# Interface mutations in a nanobody designed against ribosomal protein L30

The target is bacterial 50S ribosomal protein L30.

Target sequence: MPLRLQINAVLQSERFLDKMSKKLLITQTKSGIGYKPKAKKTLIALGLRKMNQTVEQNDTPQIRGMIRVVDYLLKVEEA

Starting nanobody, numbered sequentially rather than by an antibody scheme: DVQLVESGGGLVQPGGSLRLSCAASGRTFSTAPIGWFRQAPGKAREFVVAILGSGIKLDAVSLEGRFTISRDNAKNTVYLQINSLRPEDTAVYYCASLTLTLDSSGRLTGEADYWGQGTLVTVSS

Co-folded model of the target and the binder:
């Protein structure tokens, strides 16, 4: 079975979905084309490297603060 | 972008334990999703375990909890603890960074993008 299918089977399993309760899903929906060092560092700190990538993070004041800095580049969803 | 180097492989007897390391360089590692994969002789590479940005840990169901992943941000390293080793665990073990995306149904999907070179684990008496 291809690796991508193996990974997706785990990510879509009930075991994983049960763990996702109260997590944030943060997707980079726009390119960081306008160079701003603070925005780039904040995306890296959130774990975002490229457009259309999603990260899952804990809902904490620290994460929310980072989201606020770059919110115009993001879509945020509760899992 | 990121370089990953596995270490800790070797020869071990059945029932033994090993700890593998995946050291990263190049950029911040602390929230990067990292997976461990393995490839046994003559077989396709397969997923073993992963640790995600929030700290959620995933394992393949068939591994019966014998594989434990952890992360040490001070050392920029992810570890794989393998317990109760069996001959079937003989493989080259790879760590890789994962990129996650949401599909059109809003479900997470992922793929491995940056790979280490691998470390060989041999389980034999």
């Amino acid at each position: 079975m291809p690796l991508r299918l193996q990974i997706n089977a785990v990510l879509q399993s009930e075991r994983f979905l049960d763990k996702m309760s109260k997590k944030l899903l943060i997707t980079q929906t726009k390119s960081g084309i306008g160079y701003k060092p603070k925005a780039k560092k904040t995306l890296i700190a959130l774990g975002l490297r490229k457009m259309n990538q999603t990260v899952e993070q804990n809902d904490t004041p620290q994460i929310r603060g980072m989201i606020r800095v770059v919110d115009y580049l993001l879509k945020v969803e509760e899992a | 972008d990121v370089q990953l180097v596995e270490s800790g492989g070797g020869l071990v007897q059945p029932g033994g334990s090993l700890r593998l390391s995946c050291a990263a360089s190049g950029r911040t590692f602390s929230t990067a999703p990292i997976g461990w994969f393995r490839q046994a002789p003559g077989k396709a590479r397969e997923f073993v375990v992963a640790i995600l940005g929030s700290g959620i840990k995933l394992d393949a169901v068939s591994l019966e909890g014998r594989f434990t992943i952890s992360r040490d941000n001070a050392k920029n390293t992810v570890y794989l603890q393998i317990n109760s080793l069996r001959p079937e665990d003989t493989a080259v073990y790879y760590c890789a960074s994962l990129t996650l995306t949401l599909d059109s149904s809003g479900r997470l999907t992922g793929e491995a993008d940056y790979w280490g070179q691998g470390t060989l684990v041999t389980v034999s008496s």

All structures and binding outcomes below are computed predictions, not measurements.

## The CDR loops and the target's strands

Here R27P with L102F lowers predicted binding. In CDR1, proline removes a positive charge close to target R49 but gives up packing against it. In CDR3, phenylalanine extends the leucine's contact with target T54 to L25 and E77. Meanwhile, binder G53 and S54 lose backbone hydrogen bonds to target E56, which may outweigh the added packing. The starting nanobody remains the working design.

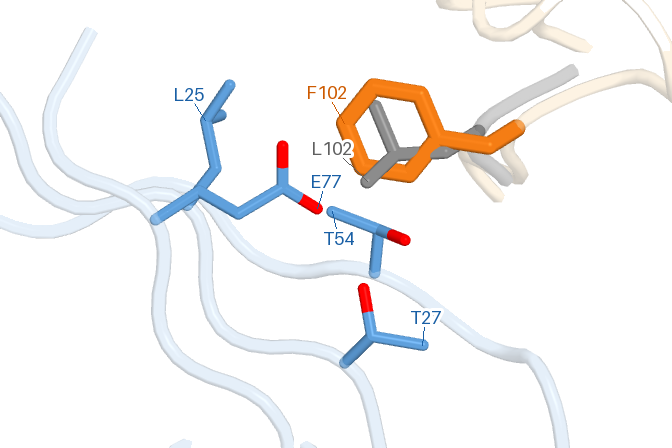
L102F beside target L25, T27, T54 and E77, with the old side chain gray, the new one orange and target residues blue. These views use one predicted model apiece and draw its polar contacts as dashes; only those that persist from model to model count as bonds in the text.

Consider S54N with R107Y, which is expected to worsen binding greatly. In the working design, S54 hydrogen-bonds to target E56 through both backbone and side chain, and R107 rests against target Q12. The variant has no reliable pose, so its contacts are unknown. One possibility is that the closely bonded serine site cannot accommodate a larger amide.

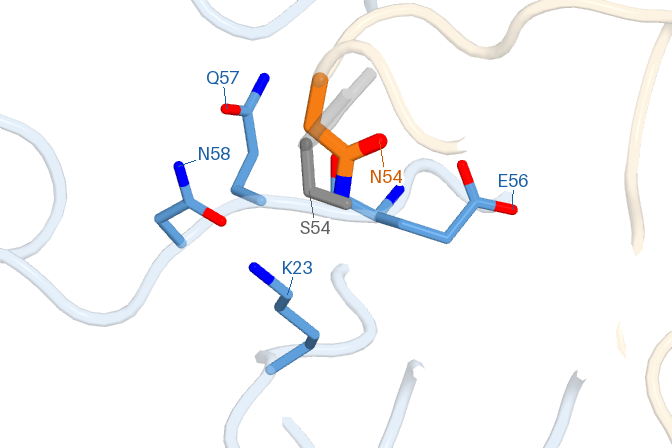
S54N among target K23, E56, Q57 and N58.

Per the model, L58G with L102F probably impairs recognition of the target severely. Binder L58 ordinarily lies against target V10 and F16, and binder L102 against target T54. Glycine removes a hydrophobic side chain and loosens the backbone, either of which could unsettle CDR2, but no dependable complex emerges to separate its effect from that of L102F.

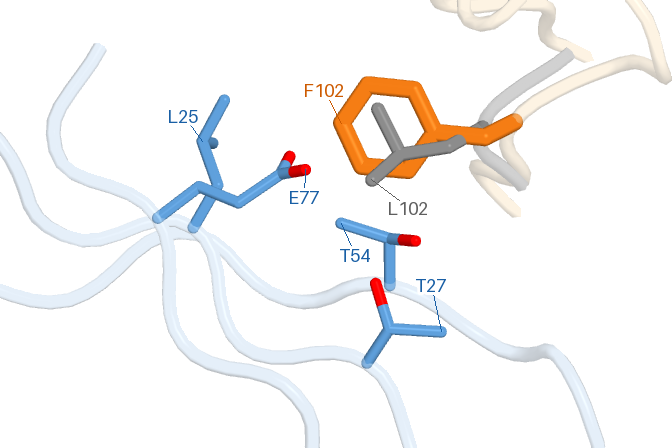
L102F with target L25, T27, T54 and E77.

Here T101A with L108S sharply lowers predicted binding. Binder T101 only grazes the target, whereas binder L108 sits against target F16, L25 and T54. A small polar serine seems a poor match for that largely hydrophobic patch, although the variant cannot be placed with enough confidence to confirm this.

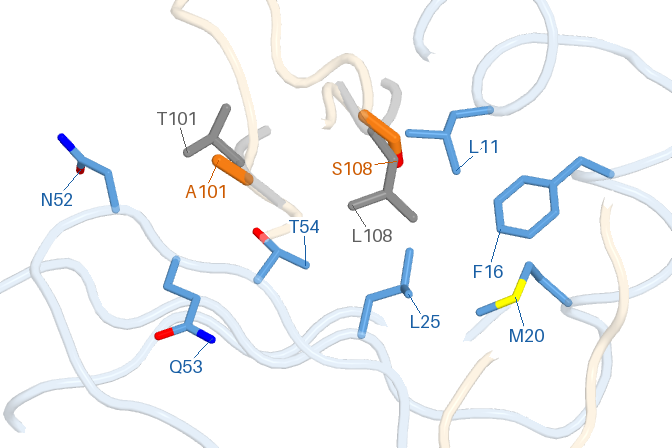
L108S and T101A with target L11, F16, M20, L25, N52, Q53 and T54.

Consider G53H with D113W, which makes modeled binding much worse. The working design uses the G53 backbone to hydrogen-bond with target E56, and D113 to form a salt bridge with target R49. Tryptophan cannot supply that charge, and both mutations add considerable bulk. The resulting pose is uncertain, and either change could be responsible.

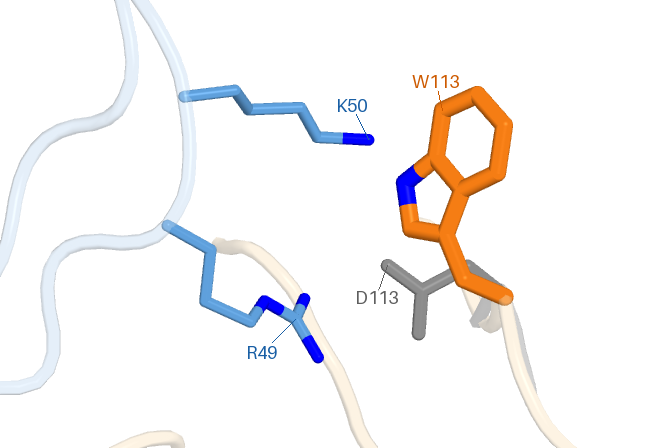
D113W near target R49 and K50, with the variant laid onto the working design's pose.

## The surface around target F16 and the flanking loops

Per the model, R27D with I56W probably weakens recognition substantially. Aspartate might be expected to attract target R49, which the original arginine lies against, yet it makes no lasting contact. Tryptophan retains the isoleucine's packing with target F16, K19 and M20 but loses K23. Binder L52, G53 and S54 also give up contacts with target E56, suggesting that the large ring may displace CDR2 from the strand.

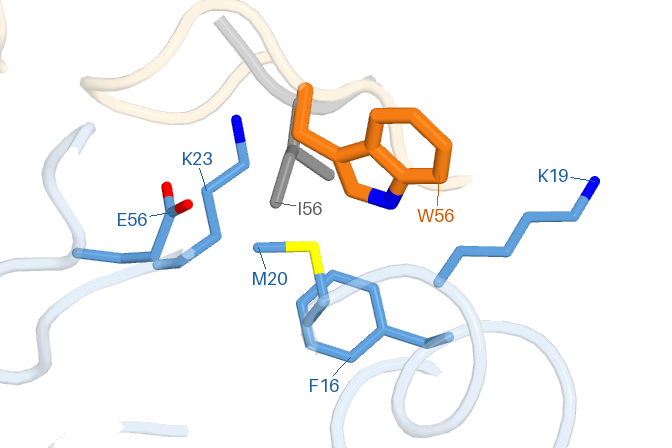
I56W among target F16, K19, M20, K23 and E56.

Here L52Y with L58P greatly reduces predicted binding. Both original leucines touch target F16, with binder L52 also reaching target E56 and binder L58 reaching target V10. No credible pose is found for the variant. Tyrosine may crowd the patch, while proline may distort the CDR2 backbone.

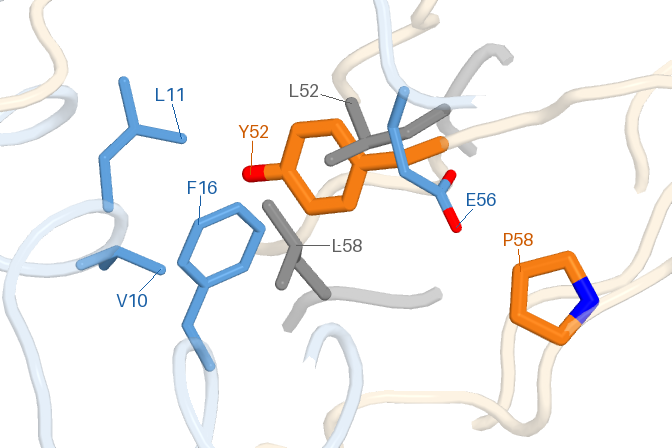
L52Y and L58P with target V10, L11, F16 and E56.

Consider I56V with L98G, which is expected to leave binding far weaker. Valine shortens a side chain that spans target F16, K19, M20 and K23. Binder L98 only brushes target I7 and R49, so any cost of glycine there might come from a more flexible CDR3. Without a trustworthy pose, both explanations remain tentative.

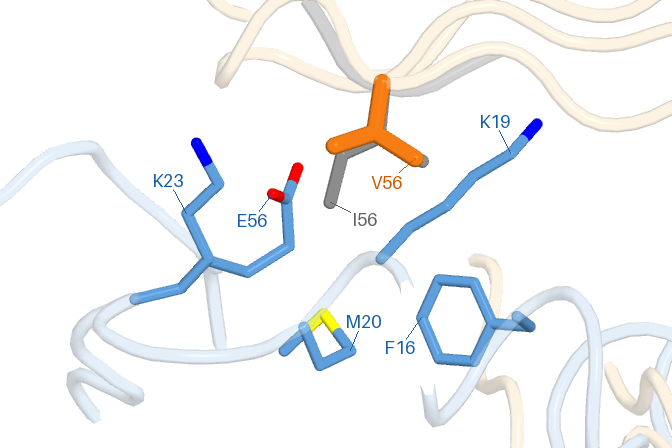
I56V with target F16, K19, M20, K23 and E56, the variant overlaid on the working design's pose.

In the model, I56L with D103I probably impairs recognition heavily. Of the isoleucine's partners, leucine keeps only target K23. Binder L52 and L108 both lose target F16, and the binder K57 backbone loses its hydrogen bond to target K19. A new backbone bond from binder L102 to target T54 apparently does not compensate. Binder position 103 has no persistent contact before or after, so any effect it has is presumably indirect.

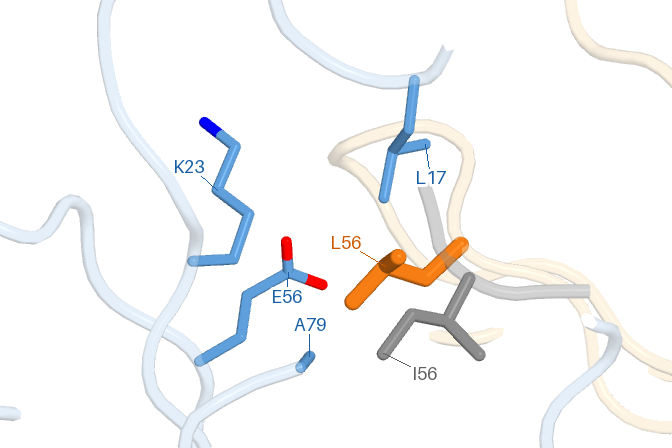
I56L with target L17, K23, E56 and A79, the old binder laid onto the new pose.

Here R27Q with L102Y lowers computed binding by a wide margin. Glutamine loses the arginine's contact with target R49, and the binder shifts. Where leucine met target T54, tyrosine now engages target L24, R64, V76, E77 and E78, while CDR2 loses contacts with target K23 and E56. Extensive contacts at one residue seem a poor trade for the original arrangement of the loops.

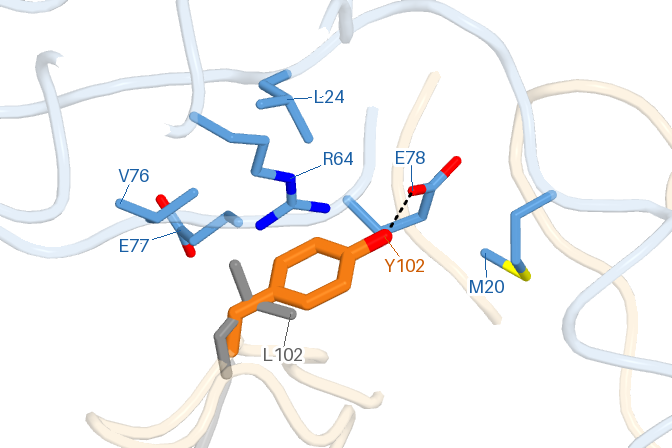
L102Y with target M20, L24, R64, V76, E77 and E78, the old binder laid onto the new pose.

Consider I56L with T101H, which improves predicted binding. Leucine keeps target F16, K19 and M20 and exchanges K23 for E56. Histidine hydrogen-bonds to the backbone of target N52, which threonine only skimmed. The gain comes although binder L108 stops packing against target F16 and T54, and binder K57 loses its bond to target K19. Since I56L fares badly alongside D103I, the accompanying mutation matters, and the histidine bond is a plausible contributor. This variant becomes the working design.

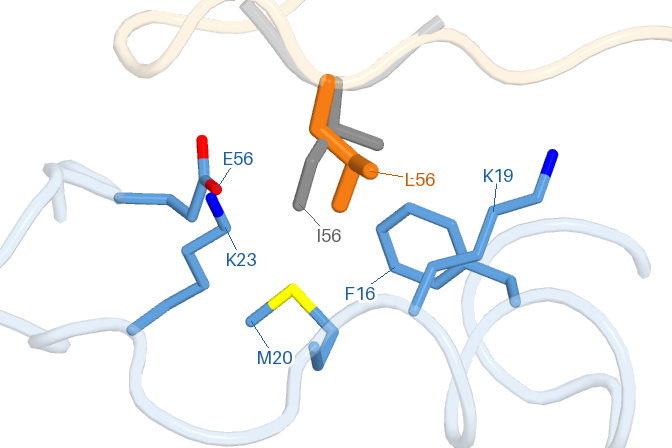
I56L among target F16, K19, M20, K23 and E56.

## CDR3 and the charged contacts

Per the model, D59T with G110I probably damages recognition severely. Threonine removes the charge that pairs binder D59 with target R15. Isoleucine adds a branched side chain where the binder G110 backbone approaches target N8 closely enough to hydrogen-bond. Either change could explain why no reliable complex is obtained.

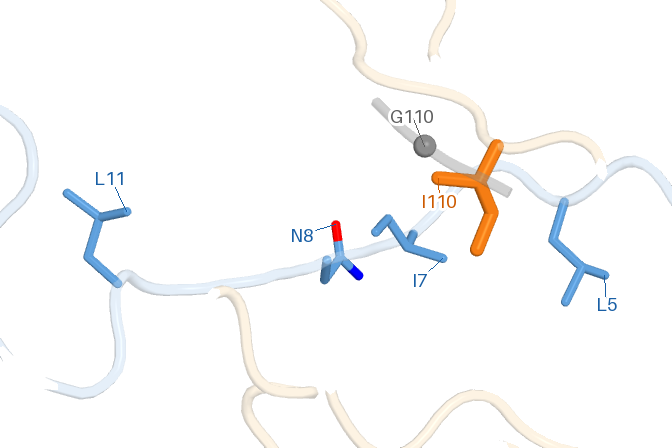
G110I beside target L5, I7, N8 and L11.

Here L108I with D113N lowers predicted binding. Isoleucine preserves the backbone hydrogen bond to target Q12 and adds packing against target L11. Neutral asparagine, however, loses the salt bridge to target R49, and binder T99 loses its hydrogen bond to the same arginine. The release of target R49 is the likelier cause, though neither mutation is tested alone.

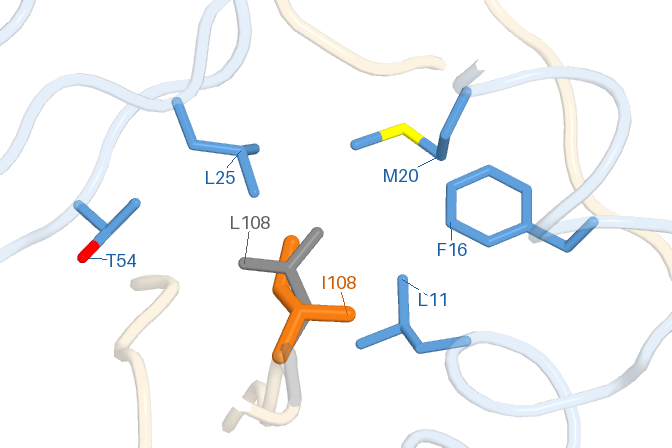
L108I with target L11, F16, M20, L25 and T54.

Consider D59G with L108H, which is expected to worsen binding drastically. Glycine cannot maintain the salt bridge to target R15. Histidine puts a polar ring in place of a leucine whose backbone bonds to target Q12. The variant's placement is unresolved, as it is in the variant carrying D59T, which points tentatively to a need for the acidic side chain.

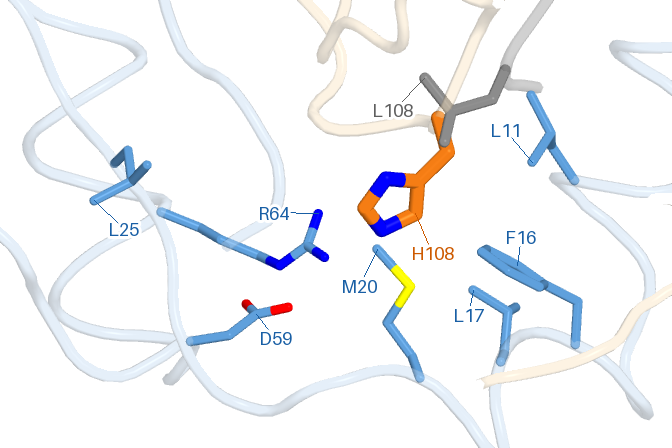
L108H with the target's L11, F16, L17, M20, L25, D59 and R64.

Per the model, L100T with L102R probably impairs recognition greatly. Threonine retains the main-chain pairing with target T54 and adds a side-chain hydrogen bond to that residue's backbone. Arginine still lies against target T54 and gains a salt bridge to target E77, and binder T31 and K57 gain hydrogen bonds too. These apparently favorable contacts do not explain the result.

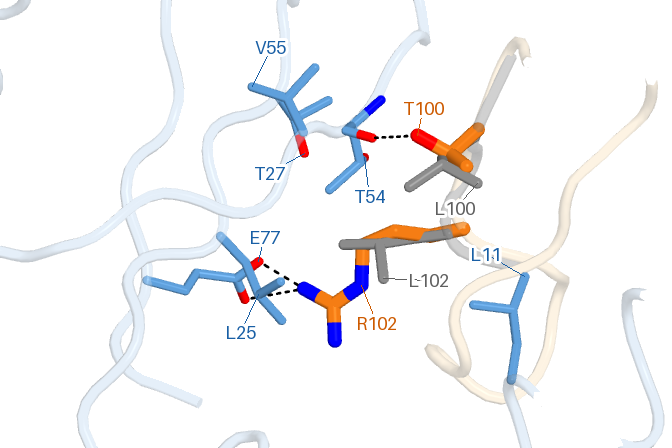
L102R and L100T with target L11, L25, T27, T54, V55 and E77.

## CDR2 and CDR3 across the target's helix and strand

Here L56F with L100I strongly reduces predicted binding. Phenylalanine keeps target F16 and K19 but loses the leucine's contacts with target M20 and E56, and binder S54 parts from target K23. Isoleucine preserves the backbone bond to target T54, and binder T99 and D113 gain contacts with target K50. As with tryptophan earlier, an aromatic ring may fit binder position 56 poorly, though the altered branching at position 100 could also contribute.

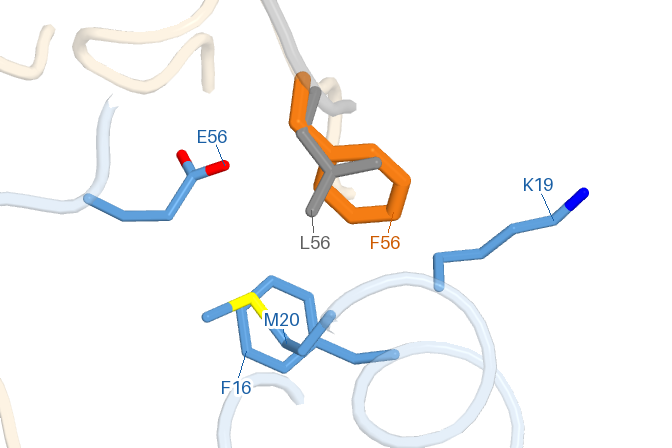
L56F among target F16, K19, M20 and E56.

Consider G53N with L58A, which improves modeled binding. Binder G53 makes only glancing contact at this stage, whereas asparagine packs against target V55 and E56 and hydrogen-bonds to E56 through both backbone and side chain. Alanine gives up the leucine's contacts with target V10 and L11 but keeps F16. Binder L56 takes over target K23 from binder S54, which also loses its bond to target N58, and binder K57 regains its bond to target K19. A closer fit along the strand may drive the gain, perhaps helped by the smaller alanine. Both mutations join the working design.

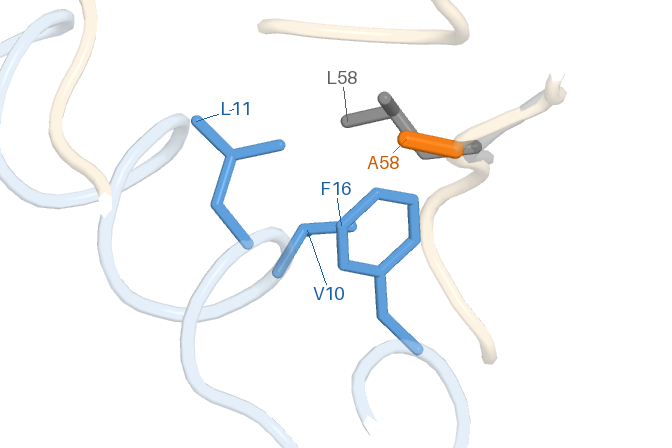
L58A beside target V10, L11 and F16.

Per the model, R27Y with L100D probably leaves recognition far poorer. Binder R27 has no stable target contact in the working design, while binder L100 pairs its backbone with target T54. Aspartate could in principle make the same bond, but burying its charge would be costly. The pose is too uncertain to check this explanation.

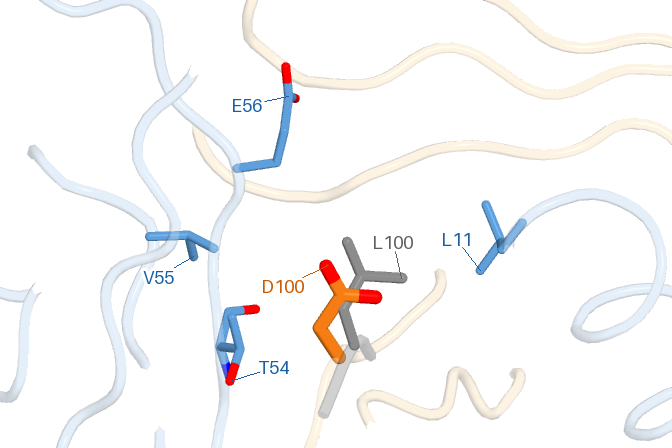
L100D with target L11, T54, V55 and E56, the variant overlaid on the working design's pose.

Here D59A with R107F steeply lowers predicted binding. Binder D59 now forms salt bridges with target R15 and K19, which alanine cannot replace, and phenylalanine supplants the polar arginine that rests on target Q12. No dependable pose results. The lost acid is a reasonable suspect, but the earlier variant with an aromatic residue at binder position 107 fares similarly.

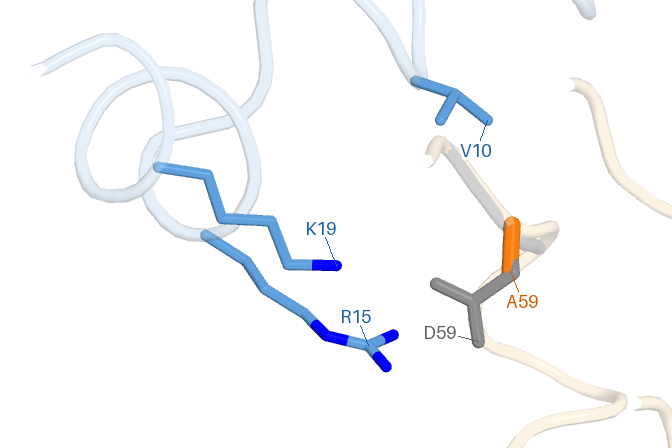
D59A near target V10, R15 and K19, with the variant laid onto the working design's pose.

## The whole interface

The best design carries G53N, I56L, L58A and T101H. It is predicted to bind far better than the starting nanobody, and its interface is modeled with confidence.

Final sequence: DVQLVESGGGLVQPGGSLRLSCAASGRTFSTAPIGWFRQAPGKAREFVVAILNSGLKADAVSLEGRFTISRDNAKNTVYLQINSLRPEDTAVYYCASLTLHLDSSGRLTGEADYWGQGTLVTVSS

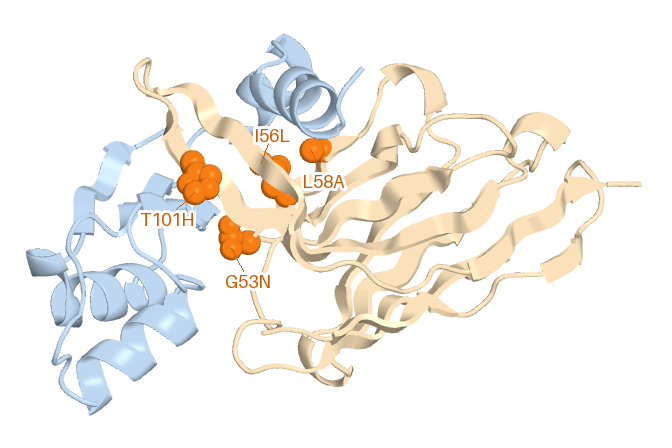
The final complex, with the target pale blue, the binder pale orange and side chains that differ from the start shown as orange spheres.

The predictions favor a binder that hydrogen-bonds along the target strand from N52 to E56. In CDR2, N53 and the small polar S54 engage target E56. In CDR3, H101 reaches the backbone of target N52, while the backbones of L100 and L102 bond to target T54. Leucine is preferred at both 100 and 102, even over replacements that add contacts.

Beside the strand, the predictions favor small or medium aliphatic side chains around target F16: leucine at binder positions 52 and 56, with alanine sufficient at 58 when paired with N53. They also favor an acid at binder position 59 facing target R15 and K19, arginine at 107 and leucine at 108 near target Q12, and glycine at 110 against target N8. Binder framework residues F37, R45, F47 and W115, which are never varied, cover target L3, I7 and V10.

The changes to avoid in these models are aromatic rings at binder positions 52, 56, 102 and 107, polar residues at 100 and 108, glycine or proline at 58, and loss of the charge at 59. Replacing binder R27 or D113 also never accompanies a gain, although neither is a steady contact in the final complex. Because every variant pairs two mutations, these preferences for individual positions remain inferences.